The target is the LuxR C-terminal-related transcriptional regulator from Neptuniibacter sp., of which the sequence here may be a single domain, and the binder is a nanobody; residues in both are numbered sequentially along the chain.

Target sequence: MPSKKVDQLTERQKTVLEGIVQGKSFYVIGCDLGISEAGVRDHMDRIYKRIGVNNRTAAAVAYLKHLNPGMKTRAIGM
Starting nanobody, the first parent: QVQLVESGGGSVQAGGSLRLSCAASGTTLSKRIVGWFRQAPGKEREGVAALWEQLGVEYYADSVKGRFTVSLDNAKNTVYLQMNSLKPEDTALYYCAAQKIIGLRLLELEPYDYWGQGTQVTVSA

The predicted pose of the binder on its target:
């Protein structure tokens, strides 16, 4: 389960995910962390591989489930 | 100016159902985290359900899982709480709330900035 793998992320990676859940752009997250937008993208690619998701929405949901155990998600846009 | 107005409360026998409504003005609920809270006499206010429509997220307190369902009608800018299999323990003043700034703990009180005045639900044995 992706939400159970969130504990395996570094503190920097968790900070990136928090920004994603809060709706921040990669640019804004980069500014907050003192790195480029491309650097944020690289972090996101590593996060995707570590927790087993393939997009930012799924990553955000995984982080929310980590913080709120038992949370449900409906399919969006179906 | 954000306003949240709850309705649909009332008295019902145990095992019954009620649907609460929370109509909003001054904000678009589909863009916010919306929560339902309740307060029984002599108890602290507690989170019941939360909805984050943009992410398709629903979260429920353990005490109501499987019995309560939160939903949104975007055209009416209204969030509902469908309450089934009601128990006397569900008796409380029910509040709708919305977050101004995203707080990630969905059933905690602190992140919620906008509050309705509440609607009473009374469940008799």
């Amino acid at each position: 389960m992706p939400s159970k793998k969130v504990d395996q992320l570094t503190e920097r990676q968790k900070t990136v995910l928090e920004g994603i859940v809060q709706g921040k752009s990669f640019y804004v997250i980069g500014c907050d962390l003192g790195i480029s937008e491309a650097g944020v993208r690289d972090h996101m690619d590593r996060i995707y591989k570590r927790i087993g998701v393939n997009n930012r929405t799924a990553a955000a949901v995984a982080y929310l489930k980590h913080l709120n155990p038992g949370m449900k998600t409906r399919a969006i846009g179906m | 100016q954000v306003q949240l107005v709850e309705s649909g409360g009332g008295s019902v026998q145990a095992g019954g159902s009620l649907r609460l409504s929370c109509a909003a003005s001054g904000t678009t609920l589909s863009k916010r985290i919306v929560g339902w809270f309740r307060q029984a006499p002599g108890k602290e206010r507690e989170g019941v359900a939360a909805l984050w429509e943009q992410l398709g997220v629903e979260y429920y307190a353990d005490s109501v899982k499987g019995r309560f369902t939160v939903s949104l009608d975007n055209a009416k800018n209204t969030v509902y709480l469908q309450m089934n299999s009601l128990k006397p323990e569900d008796t409380a003043l029910y509040y709708c709330a919305a977050q101004k700034i995203i707080g990630l703990r969905l059933l905690e009180l602190e992140p919620y900035d906008y509050w309705g005045q509440g609607t009473q639900v009374t469940v008799s044995a």

Every structure and every ranking below is computed; no binding measurement stands behind any of them, so read each as a prediction.

The first variant puts phenylalanine in place of Leu51 and isoleucine in place of Leu106. In the parent, Leu51 only grazes the target's Arg74, while Leu106 makes a backbone hydrogen bond to the target's Asn68 and rests its side chain on the same residue. The affinity of this double variant, set against the parent, is predicted to come out behind. The predicted complex is too uncertain to show where either new side chain goes, so the contacts cannot explain the loss. The parent stays as it was.

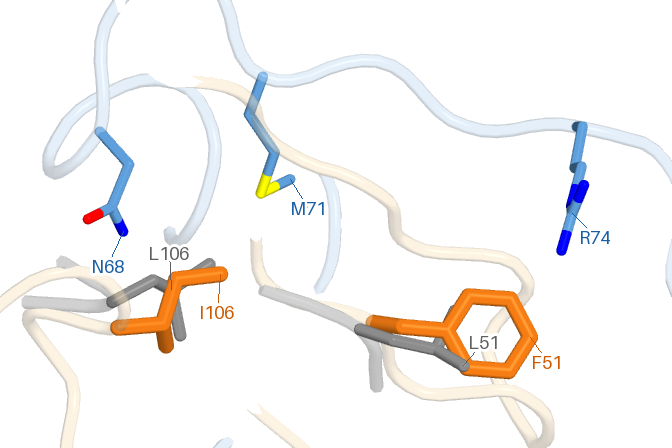
Phenylalanine in place of Leu51 and isoleucine in place of Leu106, with the old side chains in gray, the new ones in orange and the target's Asn68, Met71 and Arg74 in blue. Throughout, dashed lines are the polar contacts of just the one model drawn; the text follows the consensus of the predictions, so the two can differ.

Next, alanine in place of Leu51 is paired with phenylalanine in place of Trp52. Leu51 has its slight touch on Arg74, and Trp52 lies against the target's Val21 and Leu64. This variant should, by prediction, bind the target more avidly than the parent. Ala51 has no steady contact and Phe52 touches Val21 and Leu64 only lightly, but the binder's Ile102 now also packs against Val21. Perhaps the smaller side chains let the neighboring loop settle better, though the contacts alone do not account for the gain. Both substitutions carry forward into the new parent.

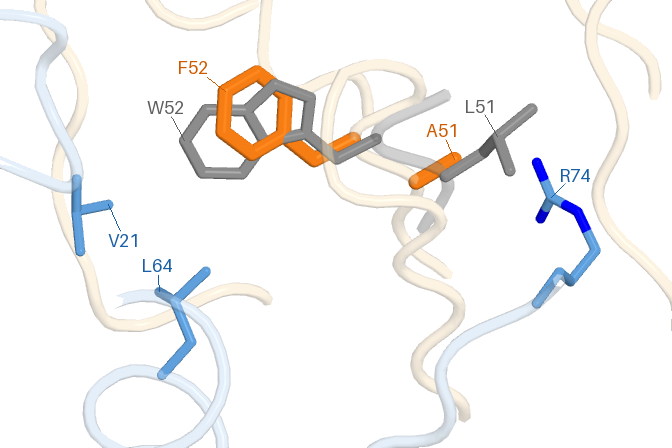
Alanine in place of Leu51 and phenylalanine in place of Trp52, near the target's Val21, Leu64 and Arg74.

Now isoleucine replaces Gly56 and glutamate replaces Leu104. Gly56 shares a backbone-to-backbone hydrogen bond with Arg74. Leu104 sits among the target's Glu18, Val21, Tyr63, Leu64 and Leu67, with a backbone hydrogen bond to Asn68. Consider this pair, which is predicted to worsen binding by a large margin. No dependable arrangement of the complex emerges. A likely contributor is the negative charge of Glu104, set among mostly greasy residues and close to the like-charged Glu18, but the variant does not separate the two substitutions. The parent stands.

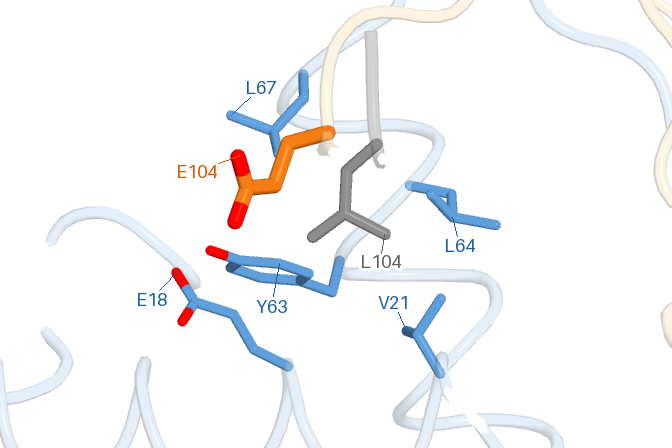
Glutamate in place of Leu104, with the target's Glu18, Val21, Tyr63, Leu64 and Leu67.

Threonine in place of Glu58 comes with phenylalanine in place of Leu106. Glu58 has a backbone-to-backbone hydrogen bond with the target's Lys72, and its side chain packs against Arg74 and forms a salt bridge with it. Leu106 packs on Asn68 and Met71 and keeps its backbone bond to Asn68. The affinity of this variant, set against the parent, is predicted to come out about even. Thr58 retains the bond to Lys72 but loses Arg74, whereas Phe106 adds Leu64 to its old contacts. Elsewhere, Val57 gains Val61 and Arg105 gains Leu67. The added greasy contact may offset the lost charge pair. Neither substitution is kept.

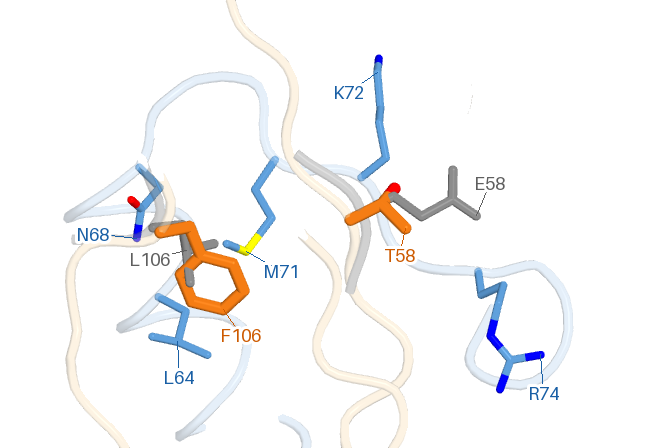
Threonine in place of Glu58 and phenylalanine in place of Leu106, with the target's Leu64, Asn68, Met71, Lys72 and Arg74.

Lysine in place of Leu55 is tried with isoleucine in place of Arg105. Leu55 lightly brushes several target residues, among them Thr57, Ala60, Val61 and Leu64, while the side chain of Arg105 hydrogen-bonds to the backbone of Leu67. This variant should, on the computed ranking, bind less avidly than the parent. Lys55 retains only faint touches on Thr57, Val61 and Thr73, and Ile105 merely skims Leu67 and Asn68. Contacts from Glu58, Tyr59 and Ile102 thin out too. An isoleucine side chain cannot hydrogen-bond, which probably accounts for part of the loss. The parent is unchanged.

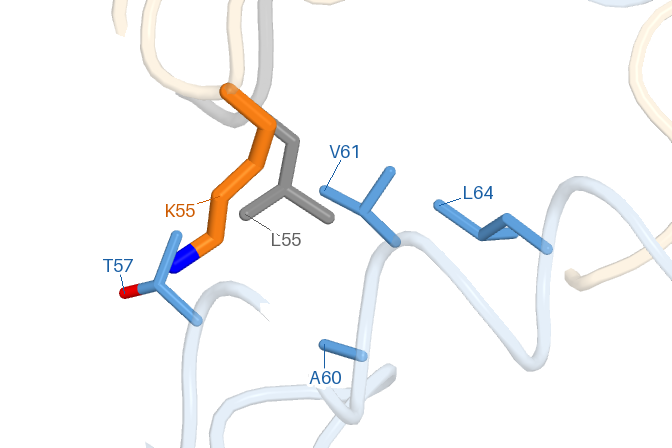
Lysine in place of Leu55, near the target's Thr57, Ala60, Val61 and Leu64.

Glutamine in place of Gly56 joins isoleucine in place of Leu104. Gly56 offers its backbone bond to Arg74, and Leu104 its greasy packing and backbone bond to Asn68. Consider this combination, which is predicted to worsen binding. Gln56 preserves the backbone bond, and Ile104 keeps most of its contacts but loses Val21; Leu55 gains Ala60. Isoleucine matches leucine in size but not in shape, so it may fill this site less well. The parent remains.

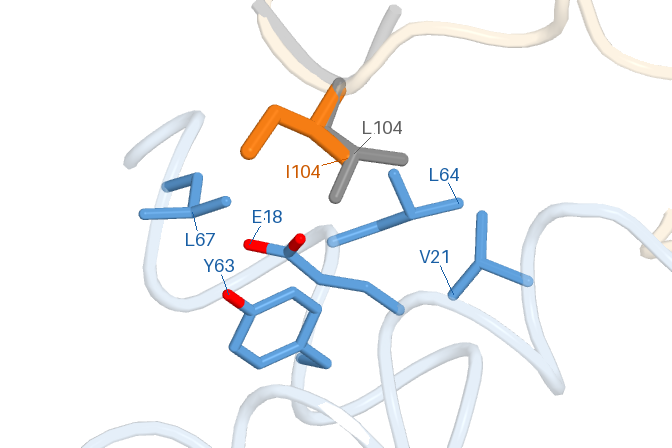
Isoleucine in place of Leu104, with the target's Glu18, Val21, Tyr63, Leu64 and Leu67.

Aspartate in place of Glu58 is combined with arginine in place of Tyr59. Glu58 pairs with Arg74 and Lys72 as before. Tyr59 packs along Asn68, Pro69, Gly70 and Met71, and its side chain hydrogen-bonds to the backbone of Pro69. The affinity of this variant, set against the parent, is predicted to come out behind. Asp58 keeps the salt bridge but not the packing on Arg74. Arg59 keeps the bond to Pro69 and adds one to Asn68, so lost contacts are not the obvious culprit. A further positive charge near Lys72 and Arg74 may be unwelcome. The parent holds.

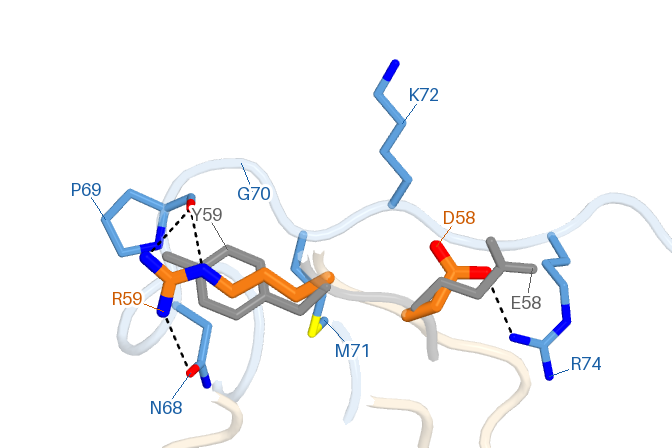
Aspartate in place of Glu58 and arginine in place of Tyr59, with the target's Asn68, Pro69, Gly70, Met71, Lys72 and Arg74.

Tryptophan in place of Tyr59 appears with aspartate in place of Leu106. Tyr59 has the loop contacts just described, and Leu106 packs on Asn68 and Met71. This variant should, as modelled, bind less avidly than the parent. Trp59 reaches only Asn68 and Met71, without the hydrogen bond to Pro69. Asp106 keeps its backbone bond but no longer packs on Met71, plausibly because a charged side chain suits that greasy neighbor poorly. Neither change is adopted.

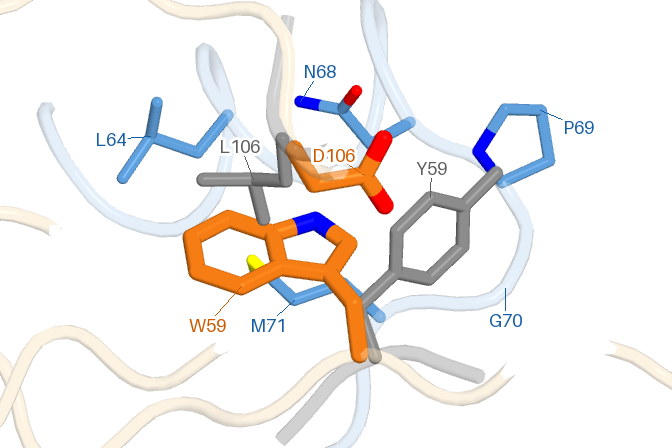
Tryptophan in place of Tyr59 and aspartate in place of Leu106, with the target's Leu64, Asn68, Pro69, Gly70 and Met71.

Alanine in place of Glu53 is paired with phenylalanine in place of Leu106. Glu53 forms a salt bridge with Arg74; Leu106 has its usual contacts with Asn68 and Met71. Consider this pair, which is predicted to leave binding about as it was. Ala53 touches nothing steadily, while Phe106 packs on Leu64 and Met71 and keeps the backbone bond to Asn68. As one charge pair disappears, greasy contact grows, and the two may roughly cancel. The parent carries on unaltered.

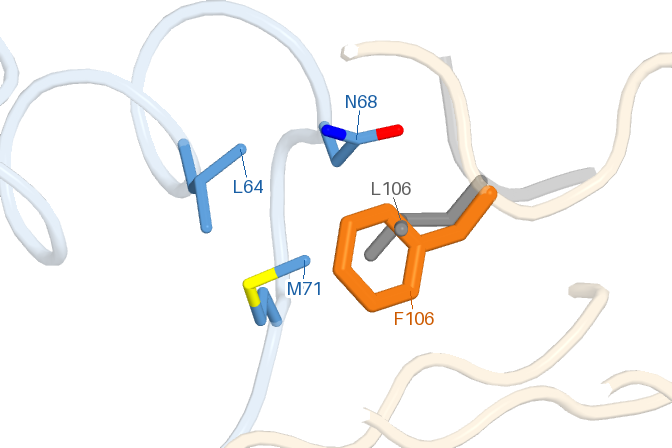
Phenylalanine in place of Leu106, with the target's Leu64, Asn68 and Met71.

Isoleucine in place of Val57 accompanies leucine in place of Ile102. Val57 packs on Met71; Ile102 packs on Val21 and Gln22 and makes a backbone hydrogen bond to Gln22. The affinity of this variant, set against the parent, is predicted to come out behind. Ile57 still rests on Met71, but Leu102 keeps only its packing on Gln22. The lost contacts at 102 are the likelier reason, though the substitutions are not separated. The parent stays.

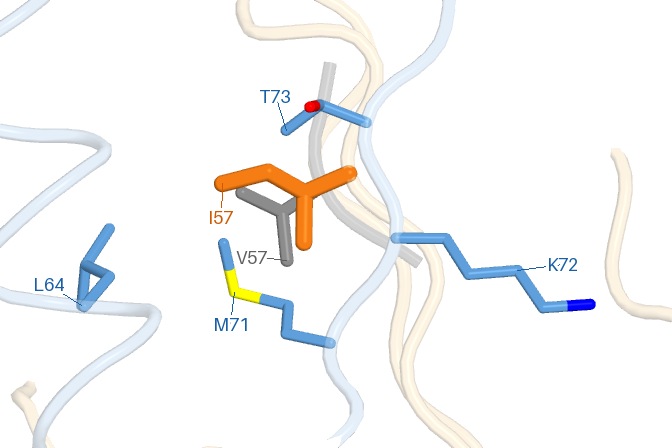
Isoleucine in place of Val57, with the target's Leu64, Met71, Lys72 and Thr73.

Tyrosine in place of Gly56 comes with aspartate in place of Leu106. Gly56 contributes its backbone bond to Arg74, and Leu106 its packing on Asn68 and Met71. This variant should, by prediction, bind far less avidly than the parent. The modelled complex is not reliable enough to trace contacts. A bulky ring where glycine has no side chain may crowd the interface, with Asp106 possibly adding to the harm. Both are dropped.

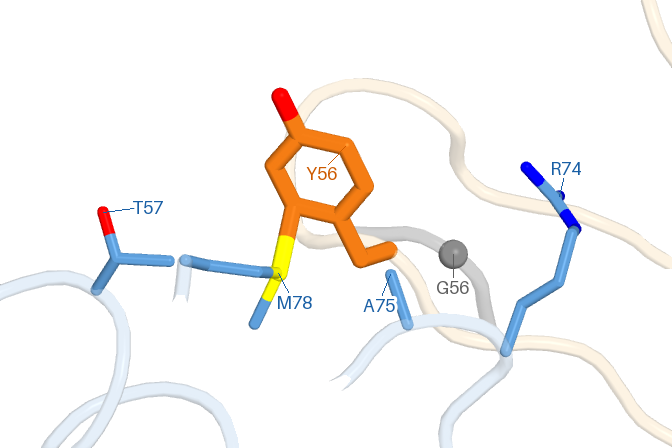
Tyrosine in place of Gly56, near the target's Thr57, Arg74, Ala75 and Met78.

Serine in place of Gly56 is tried with lysine in place of Leu106, the old residues having the same roles. Consider this pair, which is predicted to worsen binding. Ser56 retains the backbone bond, but Lys106 loses both its own backbone bond and Met71. Tyr59 also gives up its contacts with Asn68 and Pro69, while Phe52 and Leu55 gain some greasy ones. A charged side chain at 106 is probably a poor match for Met71. The parent persists.

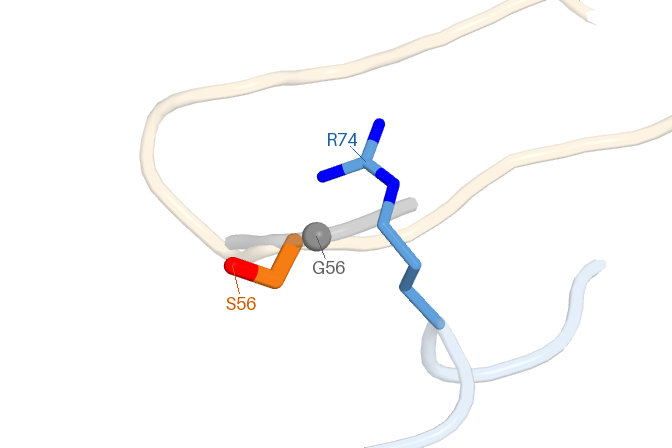
Serine in place of Gly56, with the target's Arg74.

Methionine in place of Val57 meets serine in place of Tyr59. Val57 rests on Met71, and Tyr59 spans Asn68 to Met71 with its bond to Pro69. The affinity of this variant, set against the parent, is predicted to come out behind. Met57 reaches Val61 and Leu64 as well as Met71, yet Ser59 touches only Met71. Serine is probably too small to replace what tyrosine covers. The parent is retained.

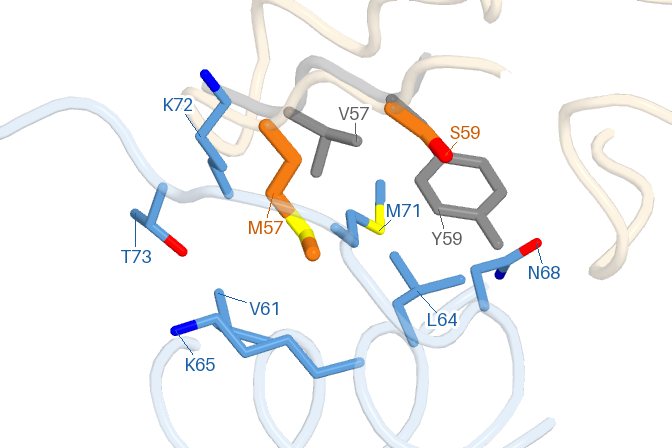
Methionine in place of Val57 and serine in place of Tyr59, with the target's Val61, Leu64, Lys65, Asn68, Met71, Lys72 and Thr73.

Glutamine in place of Tyr59 is joined by phenylalanine in place of Leu106. Tyr59 and Leu106 hold the same contacts as before. This variant should, on the computed ranking, bind more avidly than the parent. Gln59 still packs on Asn68 and Met71, and its side chain keeps the hydrogen bond to the backbone of Pro69. Phe106 packs on Leu64 and Met71 and keeps its backbone bond to Asn68. Val57 gains Val61 and Arg105 gains Leu67, though Leu104 loses Leu64. A polar side chain facing the loop and an aromatic one facing greasy residues is a plausible reason, but the shares are unknown. Both become part of the new parent.

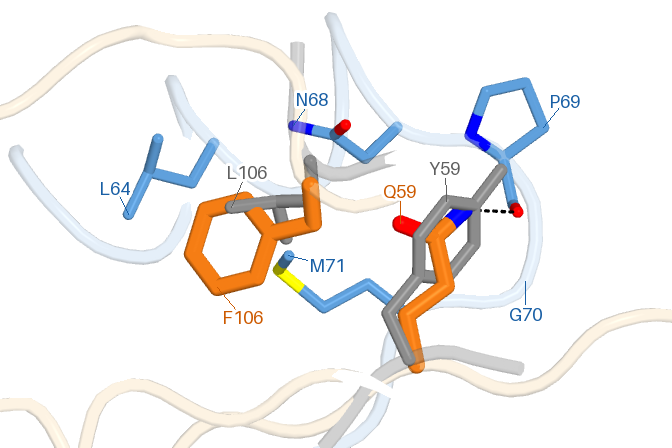
Glutamine in place of Tyr59 and phenylalanine in place of Leu106, with the target's Leu64, Asn68, Pro69, Gly70 and Met71.

Leucine in place of Val57 is set beside lysine in place of Leu104. Val57 now packs on Val61 and Met71, and Leu104 on Glu18, Val21 and Leu67, with its backbone bond to Asn68. Consider this combination, which is predicted to worsen binding. Leu57 shifts to Leu64, Met71 and Thr73. Lys104 gains a salt bridge with Glu18 but loses Val21. The new charge pair apparently does not repay putting a charge in greasy surroundings. The parent stands.

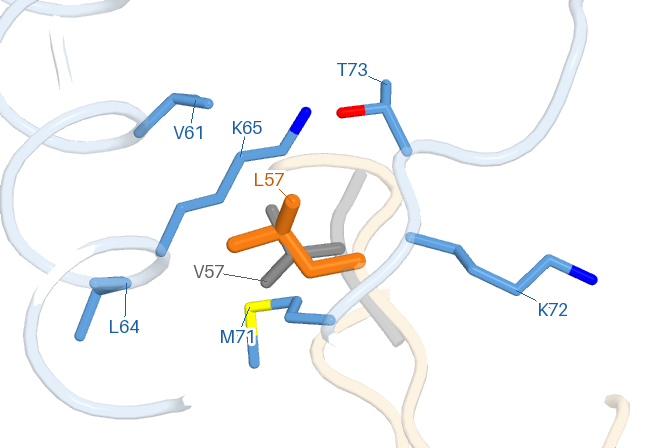
Leucine in place of Val57, with the target's Val61, Leu64, Lys65, Met71, Lys72 and Thr73.

Asparagine in place of Val57 goes with proline in place of Phe106. Val57 packs on Val61 and Met71; Phe106 packs on Leu64 and Met71 and has its backbone bond to Asn68. The affinity of this variant, set against the parent, is predicted to come out far behind. No believable binding arrangement is found, so new contacts cannot be read. Losing two greasy side chains beside Met71 is a reasonable suspect. The parent is kept.

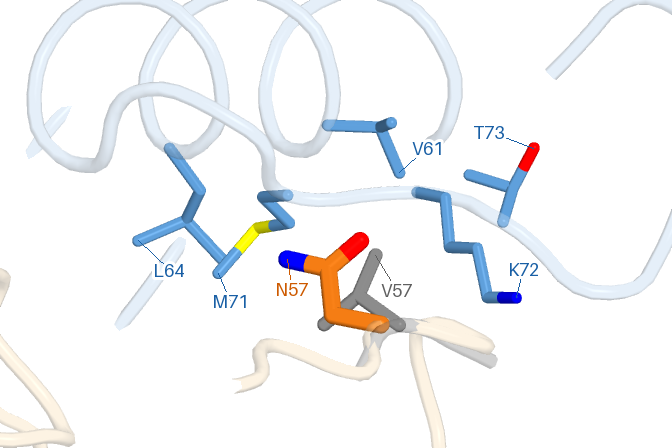
Asparagine in place of Val57, laid onto the earlier design's pose, with the target's Val61, Leu64, Met71, Lys72 and Thr73.

The best design overall is therefore the variant with Ala51, Phe52, Gln59 and Phe106. It is predicted to bind far better than the starting nanobody, through an interface modelled with moderate confidence.

Final nanobody: QVQLVESGGGSVQAGGSLRLSCAASGTTLSKRIVGWFRQAPGKEREGVAAAFEQLGVEQYADSVKGRFTVSLDNAKNTVYLQMNSLKPEDTALYYCAAQKIIGLRFLELEPYDYWGQGTQVTVSA

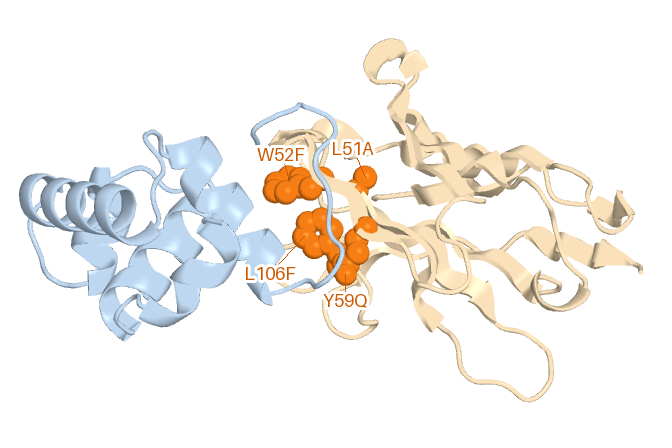
The whole final complex, target in pale blue and binder in pale orange, with the side chains that differ from the start as orange spheres.

What does this target want from a binder? The predictions favor greasy side chains against its helices and Met71. Leucine at 104 is the preferred choice, since glutamate, isoleucine and lysine there all sit in losing pairs. At 106, phenylalanine appears only in variants that come out even or ahead, while isoleucine, aspartate, lysine and proline appear only in losing ones. Valine at 57 outlasts isoleucine, methionine, leucine and asparagine, and Ile102 and Arg105 also look worth keeping.

Facing the Asn68–Pro69 loop, position 59 favors a side chain that can hydrogen-bond to the backbone of Pro69 without adding charge: glutamine fares best, ahead of arginine, tryptophan and serine. Glycine at 56 is the safest choice, because even replacements that keep the bond to Arg74 rank lower, and isoleucine and tyrosine accompany large losses. Glu53 and Glu58 suit the positive Arg74, yet losing either one alongside Phe106 comes out even, so neither looks indispensable alone. The pair Ala51 and Phe52 is favored together.

What to avoid, then, is charge in the greasy contacts at 104 and 106, and bulk at 56. Every variant here changes two residues at once, so these lessons about single positions remain inferences.